Residue replacements in a 93-residue minibinder against a Crp/Fnr family transcriptional regulator

The surface covered by the binder is a broad, mostly helical face of an alphaproteobacterial Crp/Fnr family regulator, greasy at its centre and edged with histidines and charged residues. Proteins of this family are transcription factors that bind DNA. What this note calls a binding effect is a prediction by computer; the structures are modelled too, and nothing here is measured.

Target sequence, possibly one domain of the full protein: MNWRFRDFPRGTEIIRDRSRPAESCLIVQGFAVRAGYLRSGQRQLTALLVPGDFADLHGLLLKVMDHSVIALTDCRIGFVDHAALRRLSADHPHLWRLFTLLLTIDASIQRTWLVSIGRRNPASHLAHLICETHLRLFSVGRARPDEFELPIGQADLADLLGLSVVHTNRTLQELRAQNLVRWRGGTVHLPDRKALAALAEFDPIYLHLDPERR

Starting binder sequence: MSDLEEMRELLEELKELKKEVEELIEEGPTKAVGDIMILVDLVIMFLEKMINIYEYLEKENDPYQEEIIEDVKANIEGIKKFIEEERKKRENN

Predicted structure:
Amino acid sequence: MNWRFRDFPRGTEIIRDRSRPAESCLIVQGFAVRAGYLRSGQRQLTALLVPGDFADLHGLLLKVMDHSVIALTDCRIGFVDHAALRRLSADHPHLWRLFTLLLTIDASIQRTWLVSIGRRNPASHLAHLICETHLRLFSVGRARPDEFELPIGQADLADLLGLSVVHTNRTLQELRAQNLVRWRGGTVHLPDRKALAALAEFDPIYLHLDPERR
Amino acid sequence: MSDLEEMRELLEELKELKKEVEELIEEGPTKAVGDIMILVDLVIMFLEKMINIYEYLEKENDPYQEEIIEDVKANIEGIKKFIEEERKKRENN
């Protein structure tokens, strides 16, 4: 048994930038983020990590962390030794194919976030984040067709979007006025998921589900 | 049978293999059996996620599902081989 579980309170570092972990960690419960900091102290959250995600599967190959992983809510984390994962991959080579797919999807999500932050208007950008988060939580049995839990504050949402808090609040009000999102008490309701997806131009192709659509 | 239905059948097979590994752990935990439990958990988690995504997208068949099925089957065979060898080893004391 190589899973070791630990609980992390909201706001604590799960993995420190520049550390050399010998384990990878799986989000079992709660939400975590990958974070990068500027000299000014400003931060950009570069990934939202949901239950079922590895925070650092790349650590099997890249030994030095180049960012922090922070608990955004209270988290339960499962740790597994890199040595165990390497032995399993050597003895069961098709495990490497699954790991490669997970890493490739993670990279595709990162590319999609770059486009959203760089080119989407704020309403489309927020809509896209909501649609993507809904699908990712649904994929692990943690969303209903029209709602999911995301108990984060507006400051954290702003840092995920790369917007000011004021701009984020205005954008959320715009989606609410259009009856596209209701966000109350940590619960996100989607009264018209199709309309929200249209505003986002949400295309889940980055999960590579239809490779013949070229 | 659709590819999605085949994926669901493989998930049920993995869940049965998990029970067999749990029995091996209960009878005598070892590093090797603990490692295999990790593999079983990872393949189950991955397959459940993919099934849920295809259900969300309402796709019963997709060329990528065939690759998922191939990889999952290969892992299942590795798990079965391990269990068979471990049971034989324990019978020989």

Most of the starting interface comes from the binder's second helix. Its I38, L39, L42 and F46 lie against the target's hydrophobic residues, among them L88, L95, F99, L101 and L102. Further along, N52 hydrogen-bonds to the backbone of target S139, and Y56 sits among target H134, L135, F138 and R193. Binder D35 and K49 form salt bridges with target R87 and D53. On the third helix, D71 pairs with target R97, while A74 and N75 rest against target H94. Two places bring like charges together: binder K31 near target R87, and binder D62 near target D210. Each round below makes one or two replacements in the incumbent, the best design so far.

The first round makes two replacements, I38L and F46Y. Together they are predicted to be damaging, and the starting design remains the incumbent. L38 keeps I38's contacts with target N2, V80 and L88 and adds W3. Y46 still meets target L98 and L101 but loses L102. The added hydroxyl may suit this greasy pocket poorly, though the pair cannot be separated.

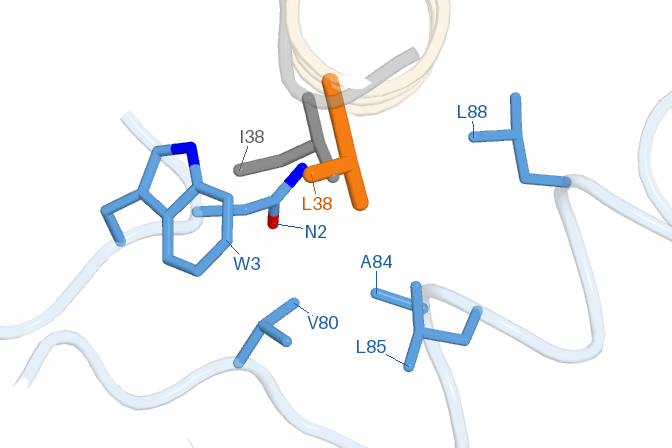
Close-up of I38L, with the old side chain in gray, the new one in orange and target residues N2, W3, V80, A84, L85 and L88 in blue. Here and below, any dashes link polar atoms that lie close in one sampled model; the text goes by what most predictions agree on, which may be fewer bonds.

The next round tests L39I alone. The modelled interface deteriorates, so L39 stays. Both side chains touch the same target residues, L88, H92 and L95, and are equally hydrophobic. The difference may lie in how the branched isoleucine fills the space, but the contacts do not show it.

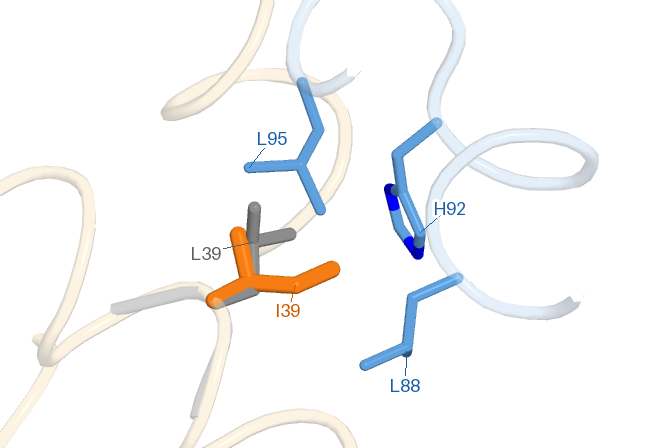
Close-up of L39I beside target L88, H92 and L95.

K49R and Y56R are then introduced together. The pair is predicted to be neutral, and the incumbent is kept. R49 preserves both the salt bridge with target D53 and the contact with S139. R56 still hydrogen-bonds to target H134 and lies against L135 and F138, but its positive charge now sits near target R193. That repulsion may offset whatever the longer side chain offers.

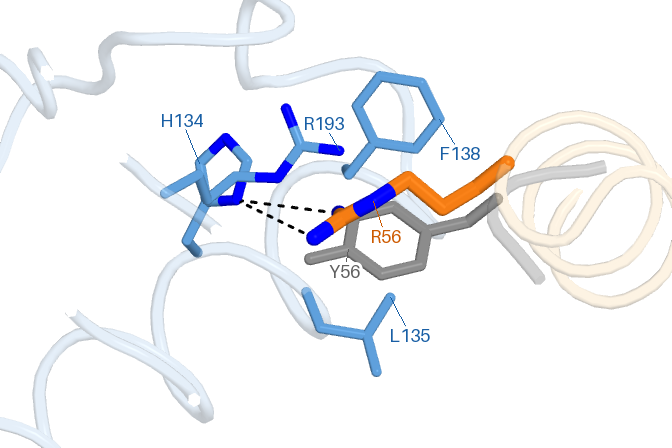
Close-up of Y56R among target H134, L135, F138 and R193.

N75L, on the third helix, is the next replacement. Predicted affinity rises plainly, and the design carrying L75 becomes the incumbent. N75 touches only target H94; L75 keeps that contact and reaches L95 and L98 as well. A likely reason is that a hydrophobic side chain suits these leucines better than a polar amide does. Binder E67 also gains a salt bridge with target R97.

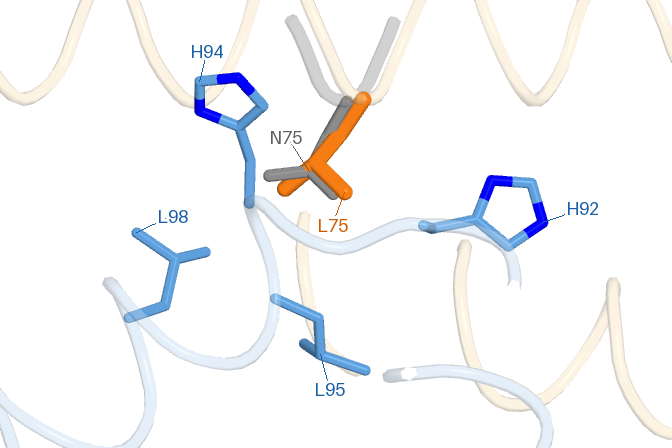
Close-up of N75L near target H92, H94, L95 and L98.

On this new background, L39T is paired with A74E. The combination is computed to be unfavorable and is not carried forward. T39 has only weak contact with target L88, H92 and L95, all of which L39 covers well, while E74 still touches target H94 as A74 does. The smaller, more polar threonine probably leaves the greasy patch less well covered, but the share owed to A74E is unknown.

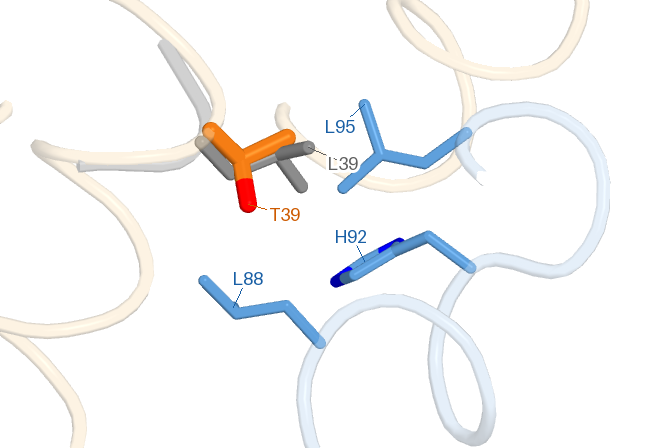
Close-up of L39T beside target L88, H92 and L95.

L39I returns, now in the presence of L75. This time it is predicted to be tolerated, with no real change, and L39 remains in the incumbent. I39 again meets target L88, H92 and L95. The salt bridge between binder K49 and target D53 is missing from this model, while binder I68 gains contact with target L101. The contacts do not explain why the same replacement fares better here than before.

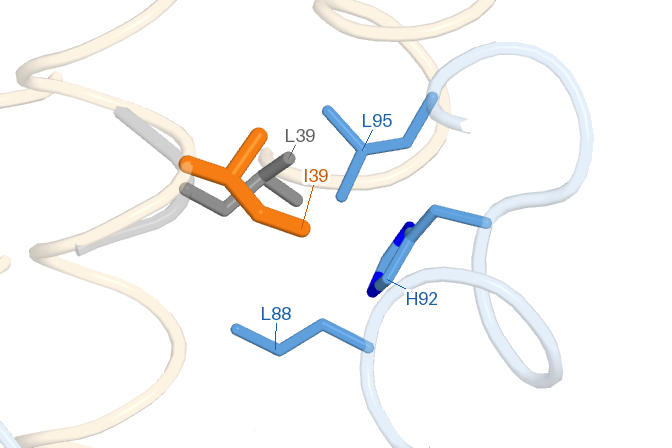
Close-up of L39I, on the background containing L75, beside target L88, H92 and L95.

Two large aromatic residues come next, D62W and G78F. Predicted affinity falls sharply, and neither is kept. W62 removes the like-charge approach to target D210 and lies against L209, D210 and P211; F78 reaches target H92, which G78 hardly meets. Despite these new contacts, L39 loses its hold on H92, I38 loses W3, and K49 loses its salt bridge with D53. Such bulk may disturb the neighbouring fit, though which aromatic is responsible cannot be told.

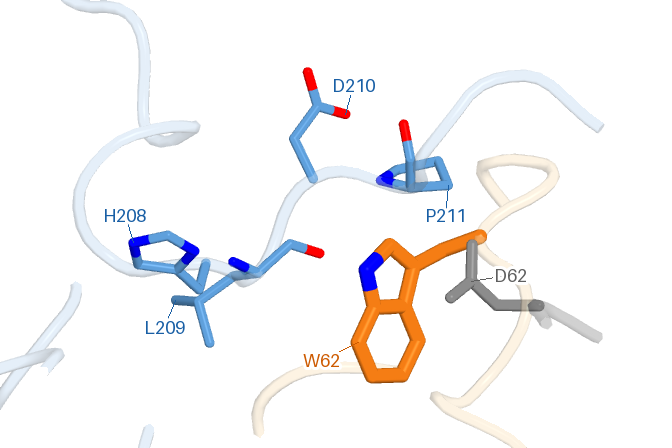
Close-up of D62W near target H208, L209, D210 and P211, with the old binder laid onto the new pose.

L39K and I79Q are made together. They are predicted to be strongly deleterious, and the incumbent stands. K39 gains a hydrogen bond to target H92 and still touches L88, but loses L95. Position 79 has only slight contact with H92 before and after. A charged side chain is probably a poor partner for target leucines, although I79Q may also contribute.

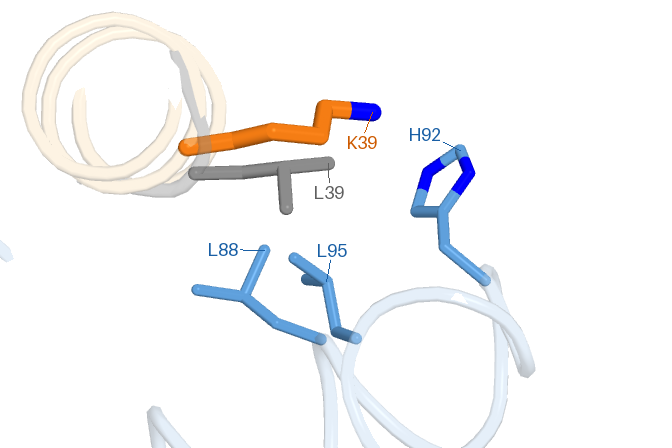
Close-up of L39K beside target L88, H92 and L95.

In the I36M round, one hydrophobic side chain replaces another. The result is predicted to be neutral, and I36 stays. I36 rests against target H92, whereas M36 has only light contact with H92 and L88. Since both are uncharged and greasy, near-equivalence at this modest contact is unsurprising.

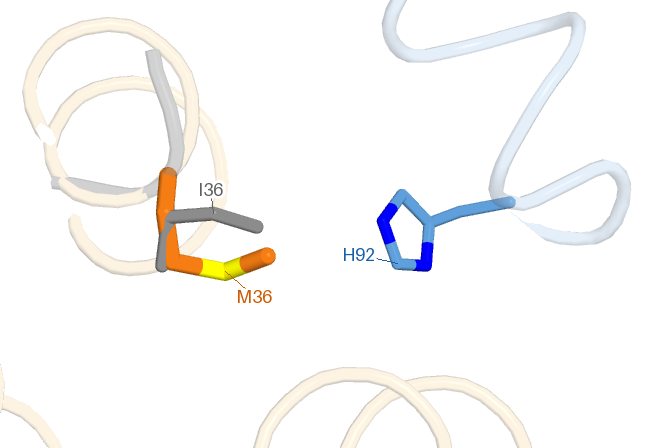
Close-up of I36M near target H92.

L57G strips a side chain from the second helix. The modelled interface neither improves nor deteriorates noticeably, and L57 is retained. L57 lies against target P204 and L209; G57 has no lasting contact with the target. The loss of so much hydrophobic surface might be expected to cost more, and the small contacts gained elsewhere, by K31 with target R87 and I68 with L101, do not clearly account for the result.

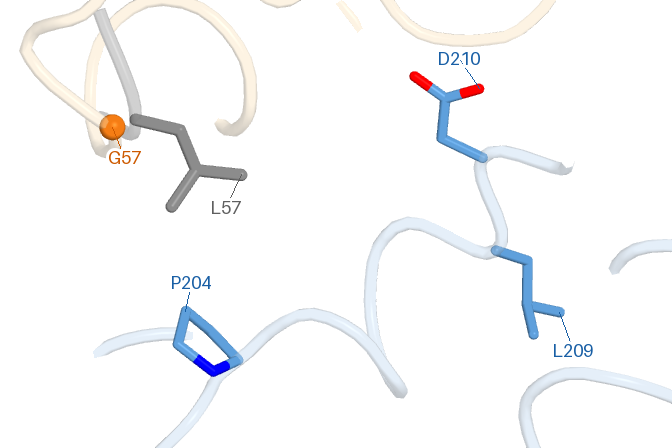
Close-up of L57G near target P204, L209 and D210.

Y56F removes only a hydroxyl group. It is predicted to be tolerated, with no clear gain or loss, so Y56 remains. In this incumbent, Y56 hydrogen-bonds to target H134 and R193; F56 gives up both bonds but still lies against H134, L135, F138 and R193. The retained aromatic contact may be enough to hold the prediction level.

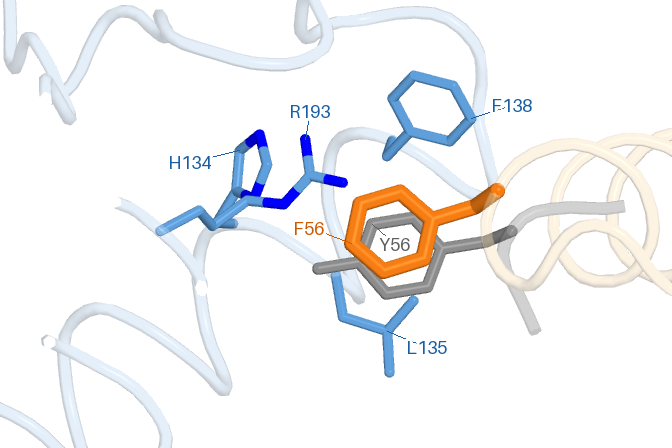
Close-up of Y56F among target H134, L135, F138 and R193.

I36L revisits position 36. It too is computed to be neutral, and the incumbent is unchanged. L36 makes light contact with target L88 and H92 in place of I36's firmer contact with H92. As with methionine, similar size and greasiness plausibly explain the small effect.

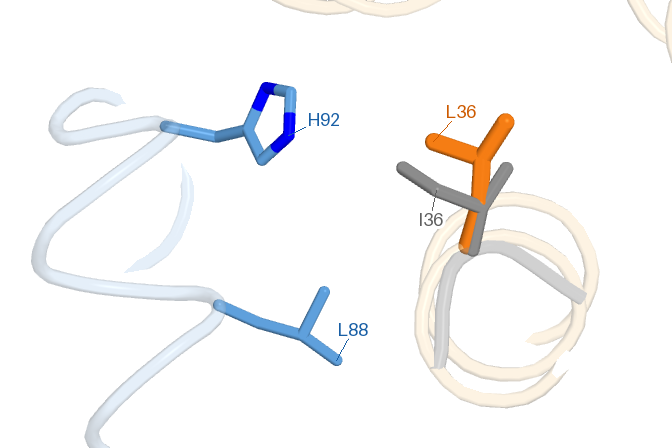
Close-up of I36L near target L88 and H92.

M50R and I53M are introduced as a pair. The modelled interface improves plainly, and both enter the incumbent. M50 has no lasting contact with the target, while the side chain of R50 hydrogen-bonds to the backbone of H208. M53 keeps I53's contacts with target S139 and L209 and adds L135. The longer side chains probably extend the binder's reach, but this round does not show which replacement matters more. Binder D62 also gains a hydrogen bond to the backbone of target D210.

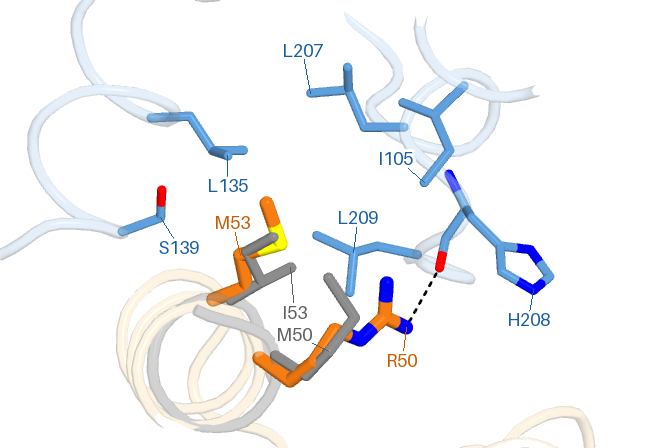
Close-up of I53M and M50R near target I105, L135, S139, L207, H208 and L209.

K31R and Y56F are then combined. The pair is predicted to be neutral and is left out. R31 has the same charge as K31 and remains close to target R87, so little is altered there. F56 loses the hydrogen bond to target H134 yet keeps its contacts with H134, L135, F138 and R193, much as in the earlier test of phenylalanine.

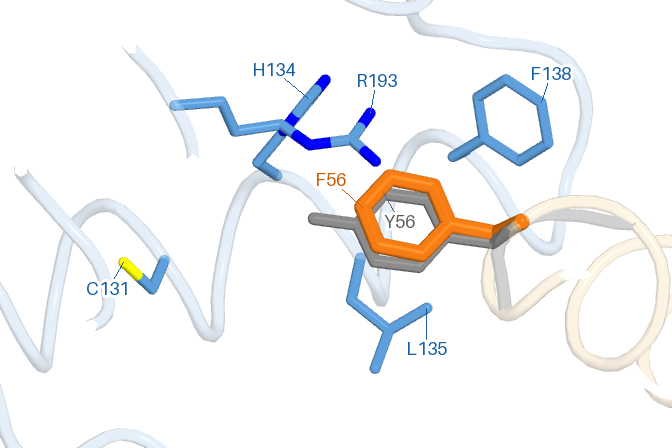
Close-up of Y56F among target C131, H134, L135, F138 and R193.

D62S replaces a charged residue with a small polar one. Predicted affinity stays about level, and D62 is kept. The change relieves the like-charge approach to target D210 but gives up the hydrogen bond to that residue's backbone, leaving S62 in slight contact with D210 and P211. The two effects may cancel.

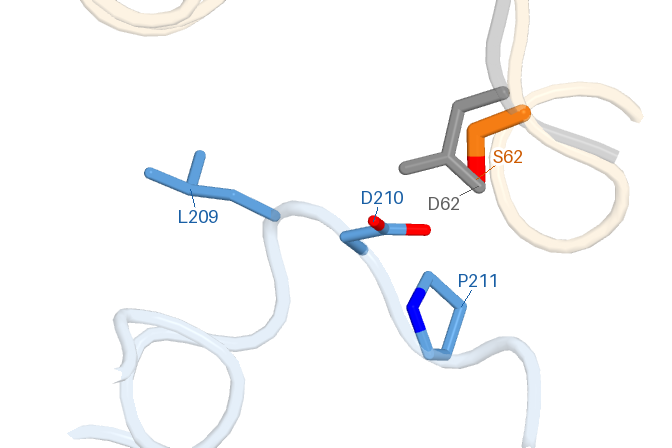
Close-up of D62S near target L209, D210 and P211.

I38T trades a hydrophobic side chain for a smaller, more polar one. It is predicted to be tolerated without benefit, so I38 remains. T38 loses target W3 and V80, keeps L88 and gains a hydrogen bond to N2. That polar contact may compensate for the lost greasy ones. Binder D41 also loses its hydrogen bond to W3.

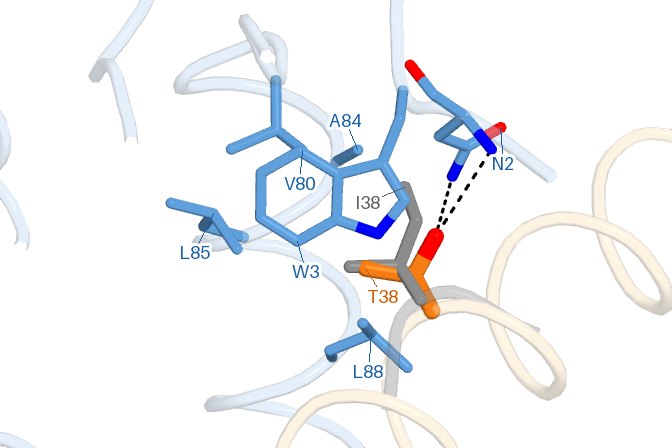
Close-up of I38T near target N2, W3, V80, A84, L85 and L88.

G34N and L57Y come together. Their combined effect is computed to be neutral, and neither is adopted. N34 gains contact with target N2. Y57 gives up P204, keeps L209 and adds D210 and P211. Against these gains, K49 loses its salt bridge with D53 and R50 its hydrogen bond to H208, so gains and losses may balance.

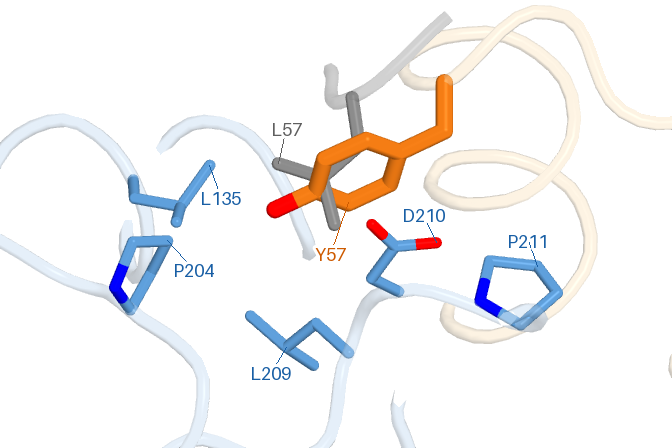
Close-up of L57Y near target L135, P204, L209, D210 and P211.

R50Q is paired with D71L. The modelled interface is essentially unchanged, and the incumbent keeps R50 and D71. Q50 has no lasting contact with the target. L71 loses D71's hydrogen bond to H94 and salt bridge with R97, but touches both residues and gains L98. New hydrophobic contact, with a fresh salt bridge from binder E70 to R97, may make up for the lost polar ones.

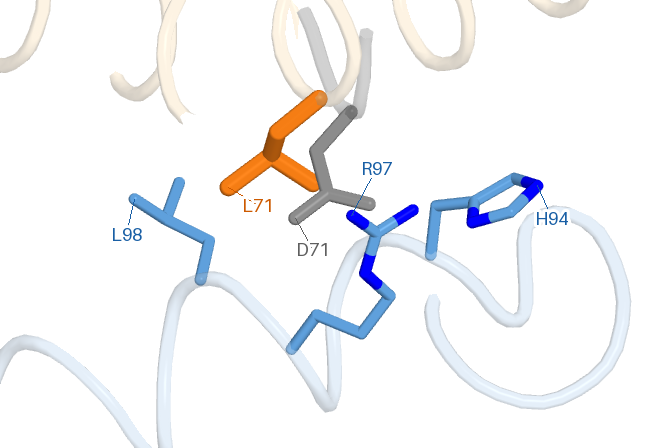
Close-up of D71L near target H94, R97 and L98.

The best design is therefore the one carrying N75L, M50R and I53M, and it is predicted to be far better than the starting binder.

Final binder sequence: MSDLEEMRELLEELKELKKEVEELIEEGPTKAVGDIMILVDLVIMFLEKRINMYEYLEKENDPYQEEIIEDVKALIEGIKKFIEEERKKRENN

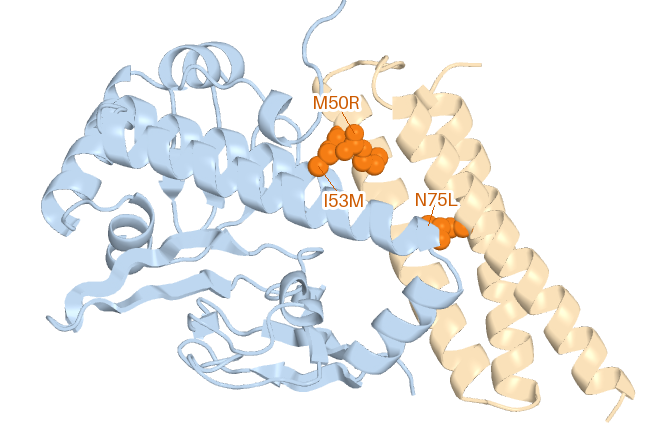
The whole final complex, with the target in pale blue, the binder in pale orange and the side chains that differ from the start as orange spheres.

The predictions favor a binder that answers this target's greasy centre with hydrophobic side chains. The clearest lesson is at position 75, where leucine, tested alone, outdoes asparagine by reaching target L95 and L98 beside H94. Position 39 faces L88, H92 and L95 and is best left as leucine: isoleucine is worse in one background and level in another, while threonine and lysine appear only in losing pairs. At position 53, methionine is favored beside L135, S139 and L209, but only jointly with arginine at 50, whose own value is uncertain because R50Q with D71L costs nothing visible. Positions 36, 56 and 57 tolerate the variants tried, and position 38 accepts threonine, so contacts there should not be assumed essential. Serine at 62 shows that easing a like-charge approach to D210 need not help. What to avoid, on this evidence, is charge against the L88 and L95 patch and bulky aromatics at 62 and 78 together, with the caution that those losses come from paired replacements.